Mutations in a nanobody directed at a DUF4911 domain-containing protein from Desulfobacterales

Target sequence: MSTRKSYYRINRNQICFVRFILEAYEGIALMRTINAKKGIIEIMTAPGCENDVDEILHSLSQSIKMIPINGEQYNDE

Starting nanobody (binder), numbered sequentially like the target: QVQLQESGGGLVQAGGSLRLSCAASGRGLRIYVMGWFRQAPGKEREFVAAVSWSDGSTYNADSVKGRFTISRDNAKNTVSLQMNSLKPEDTAVYYCAALATTESNPRPSLYWGQGTQVTVSS

The two are predicted to dock like this:
């Protein structure tokens, strides 16, 4: 089982809030800012927490715009 | 079901102060984060401030840093927002938000209040 990486474009004014939400709920995900000016973020979901993270992201998307994007070019180990 | 009840909004002159409160209730409620957003007409909903229920750490948006203070009362499941040095630009509907689980919904979800109007006149 590996960490799931997913990528979103969001309003840059909301990056810190999304990070705070994801990281305040213990151990399910971490966020990395890929490009702060363009609002591109990476969400690293712990194995087995995918459904929990998806529910949180769905709830967030009801109030803030979160556009899923293809982030393979940003996957730098 | 989670119910978020906001109070404390109103009309205030620029430079004045208001204190918003929000109480969360629900069967088997477990709160992880509570906070405040605001929405002015024709604009997207904007993050204002949040507090973690586990350690009490807080985060404020840059636009309100130094003027707004978020605080919590864990025993009453209540978050408050002290708003000082108010500006006309702070005029908006303020929404309470909570990341929580309940007995009927064990998956963490973000819940929203109905909003309270804050109007700052010049």

All structures and effects on binding described here were computational estimates, and none was measured.

When binder tyrosine 59 to phenylalanine (CDR2) and serine 104 to glycine (CDR3) were introduced, predicted binding held steady. Tyr59 had rested against target Cys16 and Phe20, whereas Phe59 kept only Cys16. Position 104 made no stable contact in either form. The tyrosine hydroxyl appeared dispensable, and the starting design was retained.

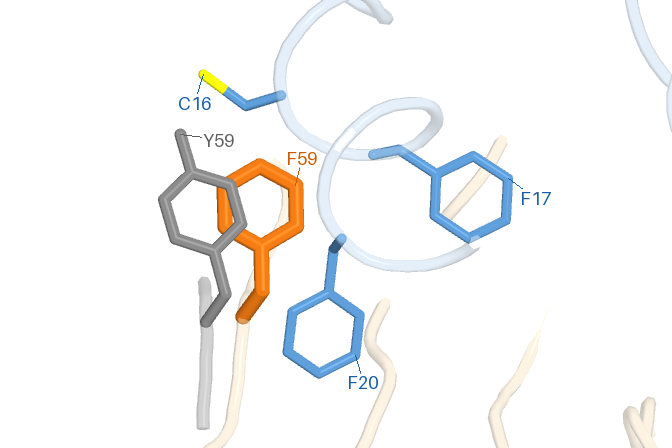
Binder tyrosine 59 to phenylalanine near target Cys16, Phe17 and Phe20, with the old side chain gray, the new one orange and target residues blue. These views use one predicted model apiece and draw its polar contacts as dashes; some don't hold up in repeat predictions, and the text doesn't count them.

The modelled interaction between the target and the mutant carrying tyrosine 32 to isoleucine (CDR1) and alanine 50 to valine (CDR2) was essentially unaffected. Ile32 preserved the contact with target Tyr25, and the larger Val50 reached target Phe17 as well as Phe20. Binder Arg107 also formed a salt bridge with target Asp52. These additions brought no net advantage, and neither mutation was kept.

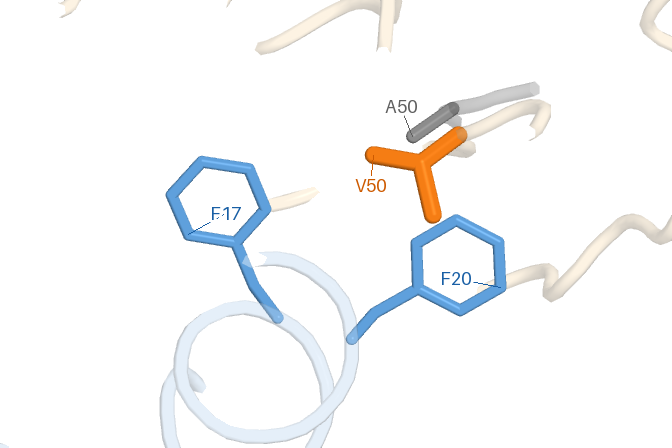
Binder alanine 50 to valine, with target Phe17 and Phe20.

With valine 33 to threonine (CDR1), serine 52 to threonine and tyrosine 59 to arginine (CDR2), and serine 109 to threonine (CDR3) in place, predicted binding was weaker than for the starting design. The mutant could not be placed reliably and was discarded. Val33 had touched target Phe20 and Ile21, and Tyr59 target Cys16 and Phe20, while both serines were peripheral. Adding a hydroxyl and a charge beside this nonpolar patch may have been costly.

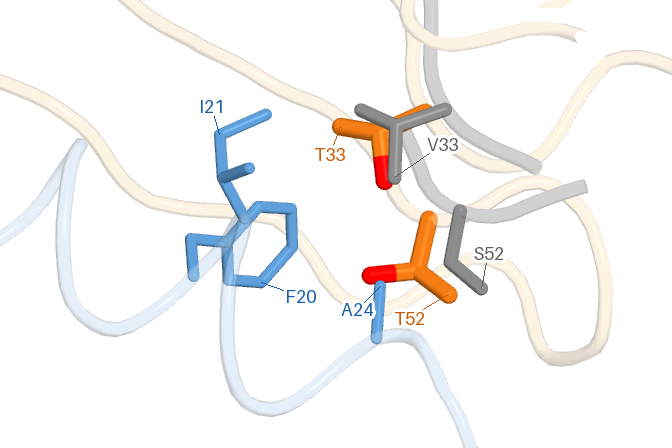
Binder valine 33 to threonine and serine 52 to threonine, with target Phe20, Ile21 and Ala24.

The model suggested that serine 54 to asparagine and tyrosine 59 to phenylalanine (CDR2), with leucine 99 to phenylalanine and arginine 107 to isoleucine (CDR3), left affinity higher than before. Leu99 had met only target Ile56, but the broader Phe99 also reached Ile21 and Tyr25, plausibly filling a hydrophobic space between the target's helices. Ile107 retained target Glu55 and gave up Asn51, Phe59 kept the tyrosine's partners, and Asn54 made no lasting contact. Although their contributions could not be separated, all four mutations were carried forward.

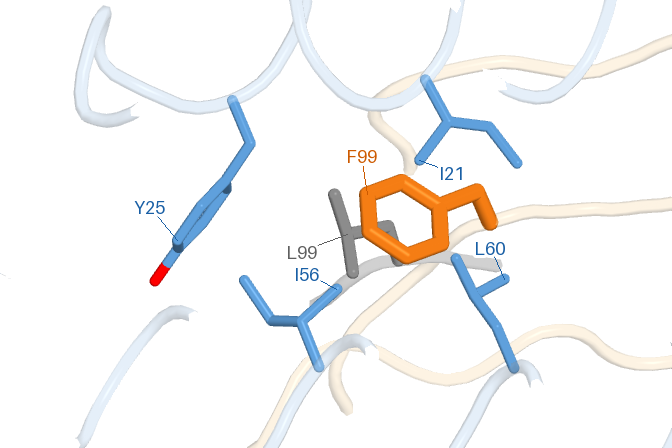
Binder leucine 99 to phenylalanine, with target Ile21, Tyr25, Ile56 and Leu60.

Where arginine 30 to threonine and tyrosine 32 to valine (CDR1) were combined with isoleucine 107 to leucine and leucine 110 to glutamate (CDR3), computed affinity fell sharply. No dependable binding arrangement emerged, and the mutant was dropped. Leu110 had lain against target Phe17, Leu60 and Ile64, where burying a carboxylate would be expected to be unfavorable. Tyr32 and Ile107 had touched target Tyr25 and Glu55, respectively, so their replacement could also have mattered. Arg30 had no regular partner.

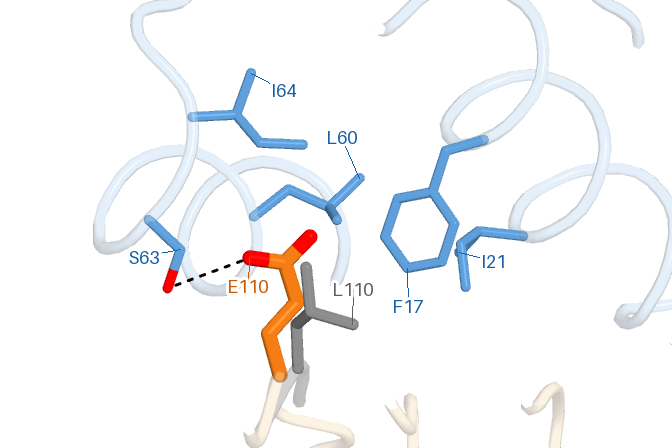
Binder leucine 110 to glutamate, with target Phe17, Ile21, Leu60, Ser63 and Ile64.

With the CDR3 mutations phenylalanine 99 to isoleucine, isoleucine 107 to asparagine, proline 108 to phenylalanine and leucine 110 to methionine, the binder was predicted to bind worse. Its position was uncertain, and it was not kept. All four original residues had contacted the target, with Phe99 and Pro108 sharing Tyr25 and Ile56. Removing the aromatic ring at 99 and the rigid proline may have disturbed the loop's fit.

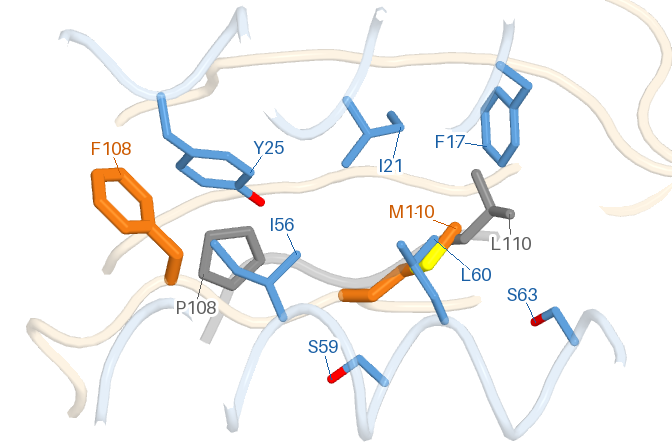
Binder proline 108 to phenylalanine and leucine 110 to methionine, with target Phe17, Ile21, Tyr25, Ile56, Ser59, Leu60 and Ser63.

When valine 51 to lysine (CDR2) and serine 104 to glycine (CDR3) were introduced into the best design so far, predicted binding improved. Position 51 only grazed target Phe20 before and after, and position 104 stayed out of contact. Binder Ile107, however, gained target Asp52 and Ile56, suggesting an indirect adjustment of CDR3. Both mutations were retained, although Gly104 had brought no evident benefit in its earlier pairing.

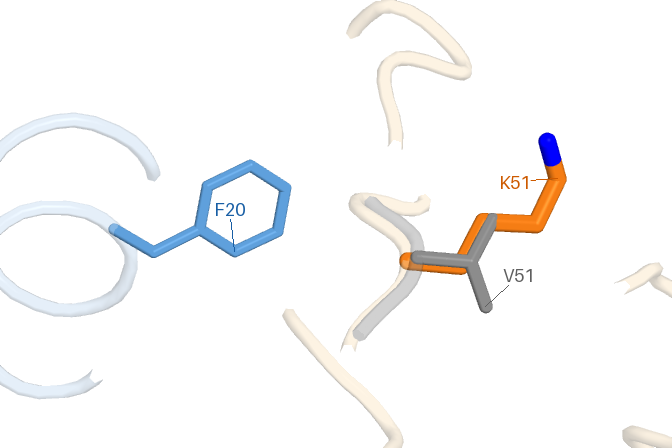
Binder valine 51 to lysine, with target Phe20.

The modelled interaction between the target and the mutant carrying lysine 51 to valine, asparagine 54 to serine, phenylalanine 59 to tyrosine and phenylalanine 99 to leucine suffered greatly. These CDR2 and CDR3 reversions changed few direct contacts, although Leu99 touched target Ile21 and Tyr25 where Phe99 had touched Ile21 and Ile56. Elsewhere, binder Ile107 lost target Asp52 and Ile56, and binder Ala50 lost target Phe17. Poorer coverage of Ile56 was one plausible cause. The reversions were rejected.

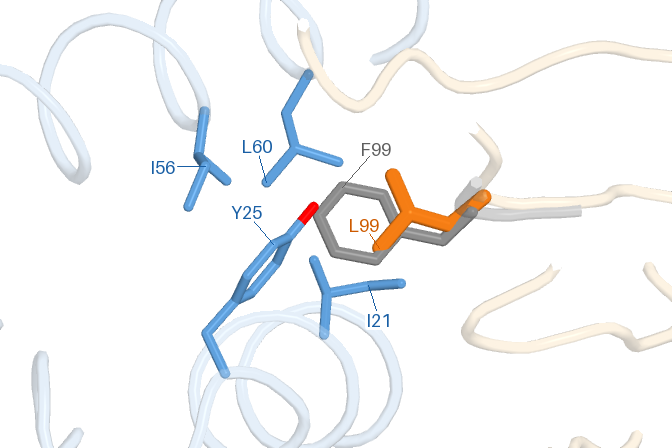
Binder phenylalanine 99 to leucine, with target Ile21, Tyr25, Ile56 and Leu60.

With alanine 50 to isoleucine and threonine 58 to aspartate (CDR2) and threonine 102 to serine (CDR3) in place, predicted binding was stronger than for the best design so far. Ile50 met target Phe17 and Phe20, as alanine had, but offered these rings more nonpolar surface. Position 58 remained marginal to Phe20, and position 102 had no stable partner. Binder Ile107 gained target Tyr25, while binder Val33 lost Phe20 and Pro108 lost Ile56. All three mutations were adopted.

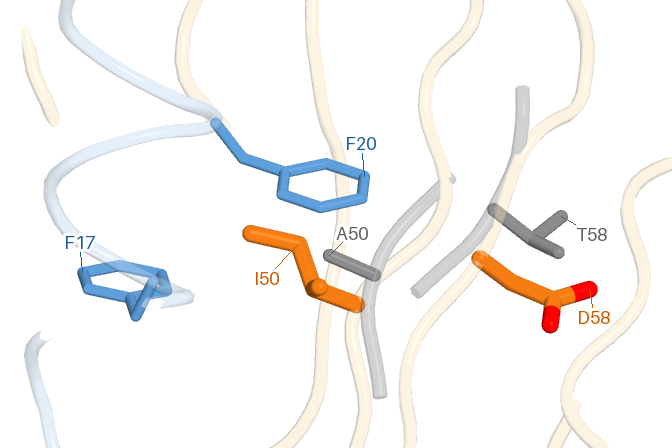
Binder alanine 50 to isoleucine and threonine 58 to aspartate, with target Phe17 and Phe20.

The model suggested that leucine 29 to isoleucine (CDR1) and threonine 101 to serine (CDR3) raised affinity. Neither position touched the target consistently, before or after, so direct contacts did not explain the result. A hydrogen bond did appear between binder framework Arg45 and the backbone of target Ser63. This mutant became the best design so far.

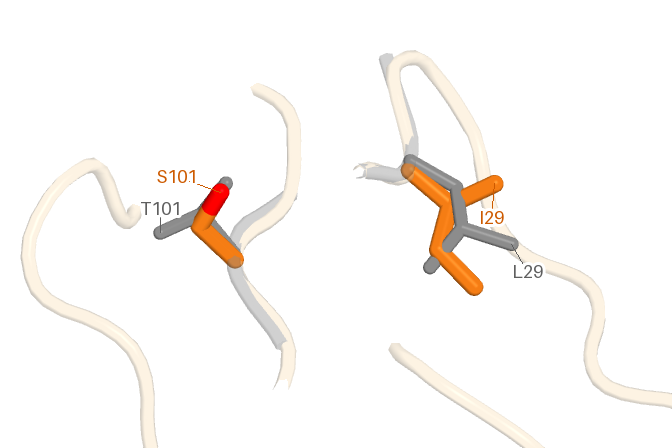
Binder leucine 29 to isoleucine and threonine 101 to serine, with no target residue near enough to be drawn.

Where valine 33 to isoleucine (CDR1), isoleucine 50 to methionine (CDR2) and leucine 110 to glutamate (CDR3) were made, computed affinity dropped steeply. The mutant had no well-defined placement and was set aside. Leu110 had contacted target Phe17 and made a backbone hydrogen bond to target Ser59, and glutamate again brought charge to a nonpolar site. The longer side chains at 33 and 50 might also have crowded target Phe20, which both original residues had touched.

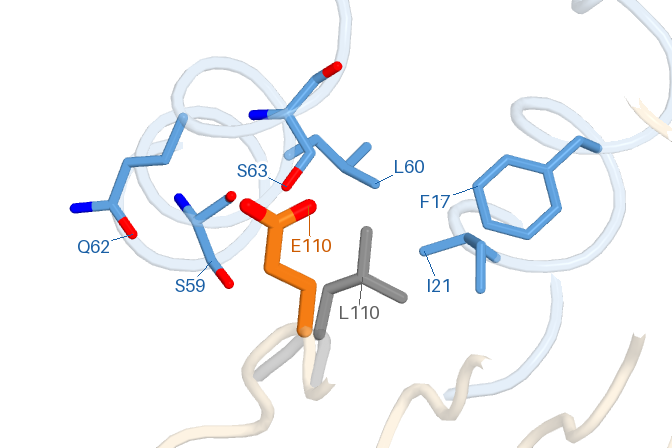
Binder leucine 110 to glutamate, with the mutant laid onto the earlier design's pose and target Phe17, Ile21, Ser59, Leu60, Gln62 and Ser63 drawn.

With tyrosine 32 to leucine (CDR1), aspartate 58 to leucine and phenylalanine 59 to alanine (CDR2), and leucine 110 to methionine (CDR3), the binder was expected to bind far worse. Leu32 kept target Tyr25 but lost Ala24, Ala59 kept Phe20 but lost Cys16, and position 58 stayed marginal. Met110 touched target Phe17 and Ser63 but lacked the backbone hydrogen bond to Ser59, and binder Arg45 lost its bond to Ser63. New contacts, including those of binder framework Glu46 and Phe47 with target Asn13 and Cys16, apparently did not compensate. The mutant was discarded.

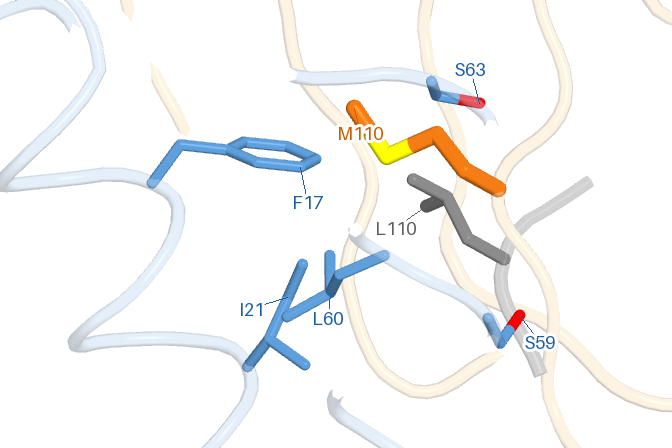
Binder leucine 110 to methionine, with target Phe17, Ile21, Ser59, Leu60 and Ser63.

When phenylalanine 99 to tyrosine and proline 106 to alanine were introduced into CDR3, predicted binding declined markedly. The mutant could not be positioned with confidence and was not retained. Phe99 had sat among target Ile21, Ala24 and Ile56, whose side chains could offer a hydroxyl no hydrogen bond. Pro106 had only brushed target Tyr25, but its replacement may have loosened the loop.

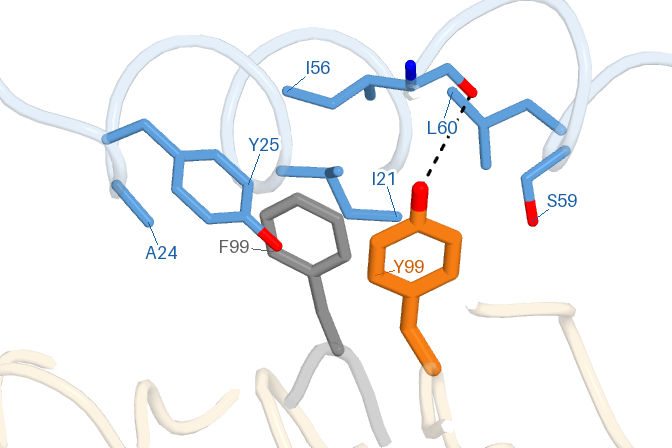
Binder phenylalanine 99 to tyrosine, with target Ile21, Ala24, Tyr25, Ile56, Ser59 and Leu60.

The modelled interaction between the target and the isoleucine 50 to valine mutant benefited. This lone CDR2 mutation preserved the contacts with target Phe17 and Phe20, so the slightly smaller branched side chain presumably fitted the rings more comfortably. Valine had given no net gain alongside Ile32 in the starting design, suggesting that its value depended on context. Val50 was carried forward.

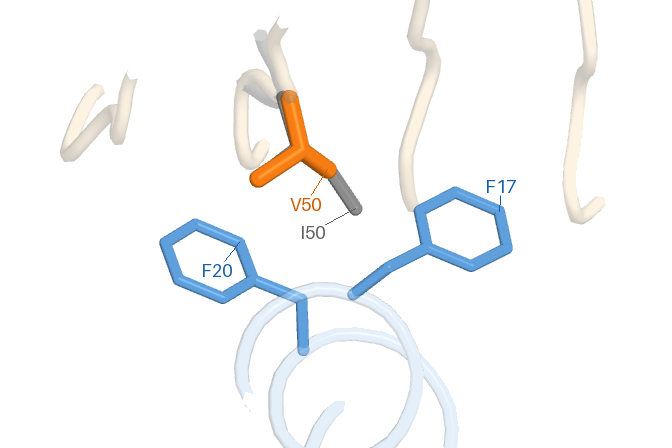
Binder isoleucine 50 to valine, with target Phe17 and Phe20.

With valine 33 to isoleucine (CDR1) and asparagine 54 to threonine and aspartate 58 to proline (CDR2) in place, predicted binding was much weaker than for the best design so far. No reliable complex was obtained, and the mutations were dropped. Asn54 had by then formed a hydrogen bond to the backbone of target Ala24, which the shorter threonine might not reach. Ile33 could have crowded target Phe20 and Ile21, and proline could have strained the backbone at the peripheral position 58.

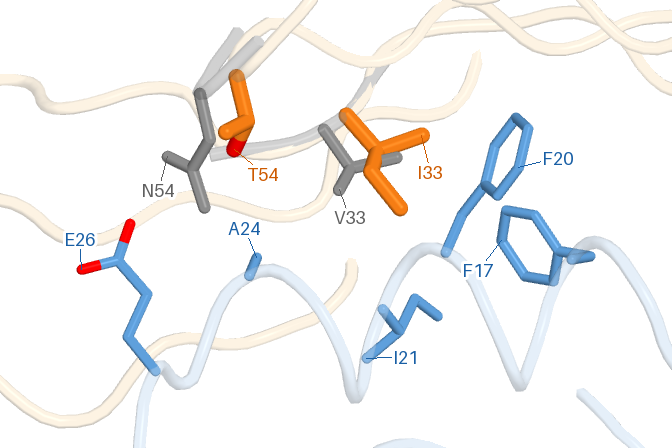
Binder valine 33 to isoleucine and asparagine 54 to threonine, with target Phe17, Phe20, Ile21, Ala24 and Glu26.

The model suggested that valine 50 to alanine (CDR2) and isoleucine 107 to leucine (CDR3) left affinity far lower than before. Ala50 still touched target Phe17 and Phe20. Ile107 had spanned target Tyr25, Asp52, Glu55 and Ile56, but Leu107 held only Glu55, suggesting that shape mattered as well as hydrophobicity. The hydrogen bonds from binder Asn54 to target Ala24 and from binder Leu110 to target Ser59 also disappeared. Neither mutation was kept.

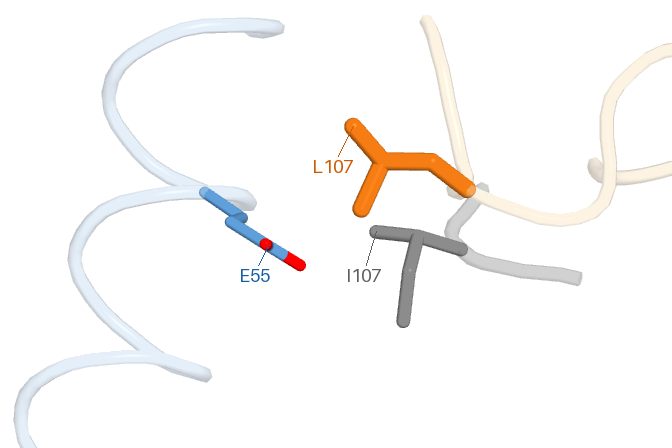
Binder isoleucine 107 to leucine, with the old binder laid onto the new pose and target Glu55 drawn.

Where lysine 51 to tyrosine (CDR2) and isoleucine 107 to arginine (CDR3) were made, computed affinity fell substantially. Arg107 formed a salt bridge with target Asp52 and still touched Glu55, but gave up Tyr25 and Ile56. Tyr51 lost the lysine's faint contact with target Phe20, and binder Asn54 and Phe99 both parted from target Ala24. The charge pair apparently could not offset these losses, and the mutant was rejected.

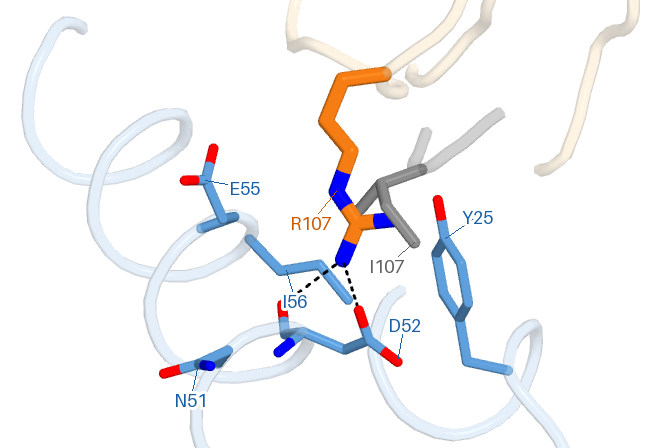
Binder isoleucine 107 to arginine, with target Tyr25, Asn51, Asp52, Glu55 and Ile56.

With phenylalanine 59 to tryptophan (CDR2), the binder was predicted to bind about as well as before. The larger ring met the same target residues, Cys16 and Phe20, consistent with a site tolerant of different aromatic side chains. Phe59 was retained.

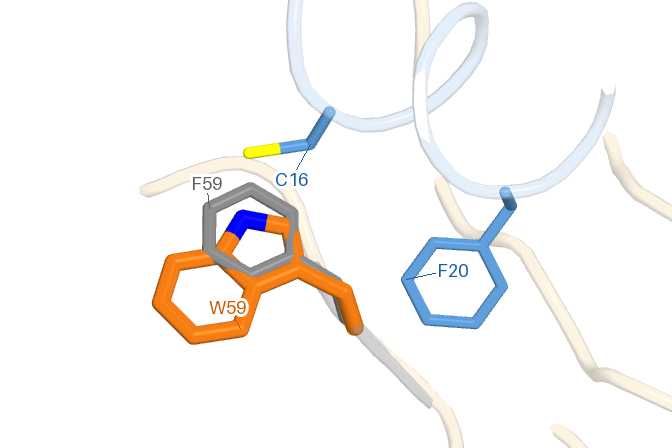
Binder phenylalanine 59 to tryptophan, with target Cys16 and Phe20.

The best design overall was the isoleucine 50 to valine mutant, which had a confidently modelled interface and was predicted to bind far better than the starting nanobody. Its accumulated changes were Ile29, Val50, Lys51, Asn54, Asp58, Phe59, Phe99, Ser101, Ser102, Gly104 and Ile107.

Final sequence: QVQLQESGGGLVQAGGSLRLSCAASGRGIRIYVMGWFRQAPGKEREFVAVKSWNDGSDFNADSVKGRFTISRDNAKNTVSLQMNSLKPEDTAVYYCAAFASSEGNPIPSLYWGQGTQVTVSS

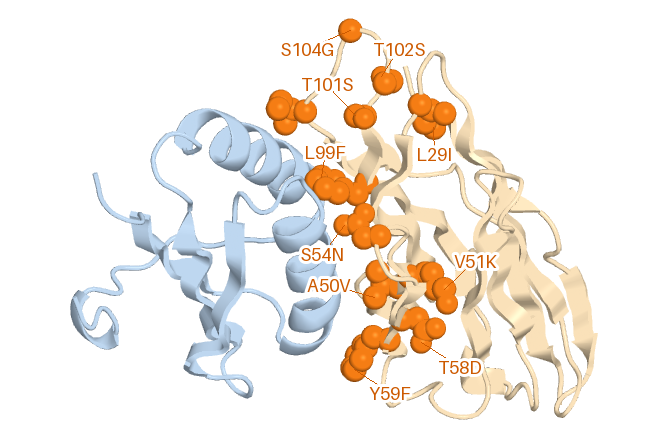
The whole final complex, with the target pale blue, the binder pale orange and side chains that differ from the start as orange spheres.

Overall, the predictions favored closely fitted nonpolar side chains against the target's helices. Around target Cys16, Phe17, Phe20 and Ile21, they favored binder valines at 33 and 50 and an aromatic ring at 59, alongside framework Phe37 and Phe47. In CDR3, they favored Phe99 against target Ile21, Ala24 and Ile56, Ile107 across target Tyr25 to Ile56, and Leu110 against target Phe17. Binder Tyr32 and Pro108 covered target Tyr25, while hydrogen bonds joined binder Asn54, the Leu110 backbone and Trp112 to target Ala24, Ser59 and Ser63, respectively.

The predictions disfavored mutants with glutamate or methionine at binder position 110, threonine or isoleucine at 33, arginine or alanine at 59, or replacements for Phe99 or Ile107, even when a salt bridge was gained. Because these mutations were always made alongside others, each individual penalty remained an inference.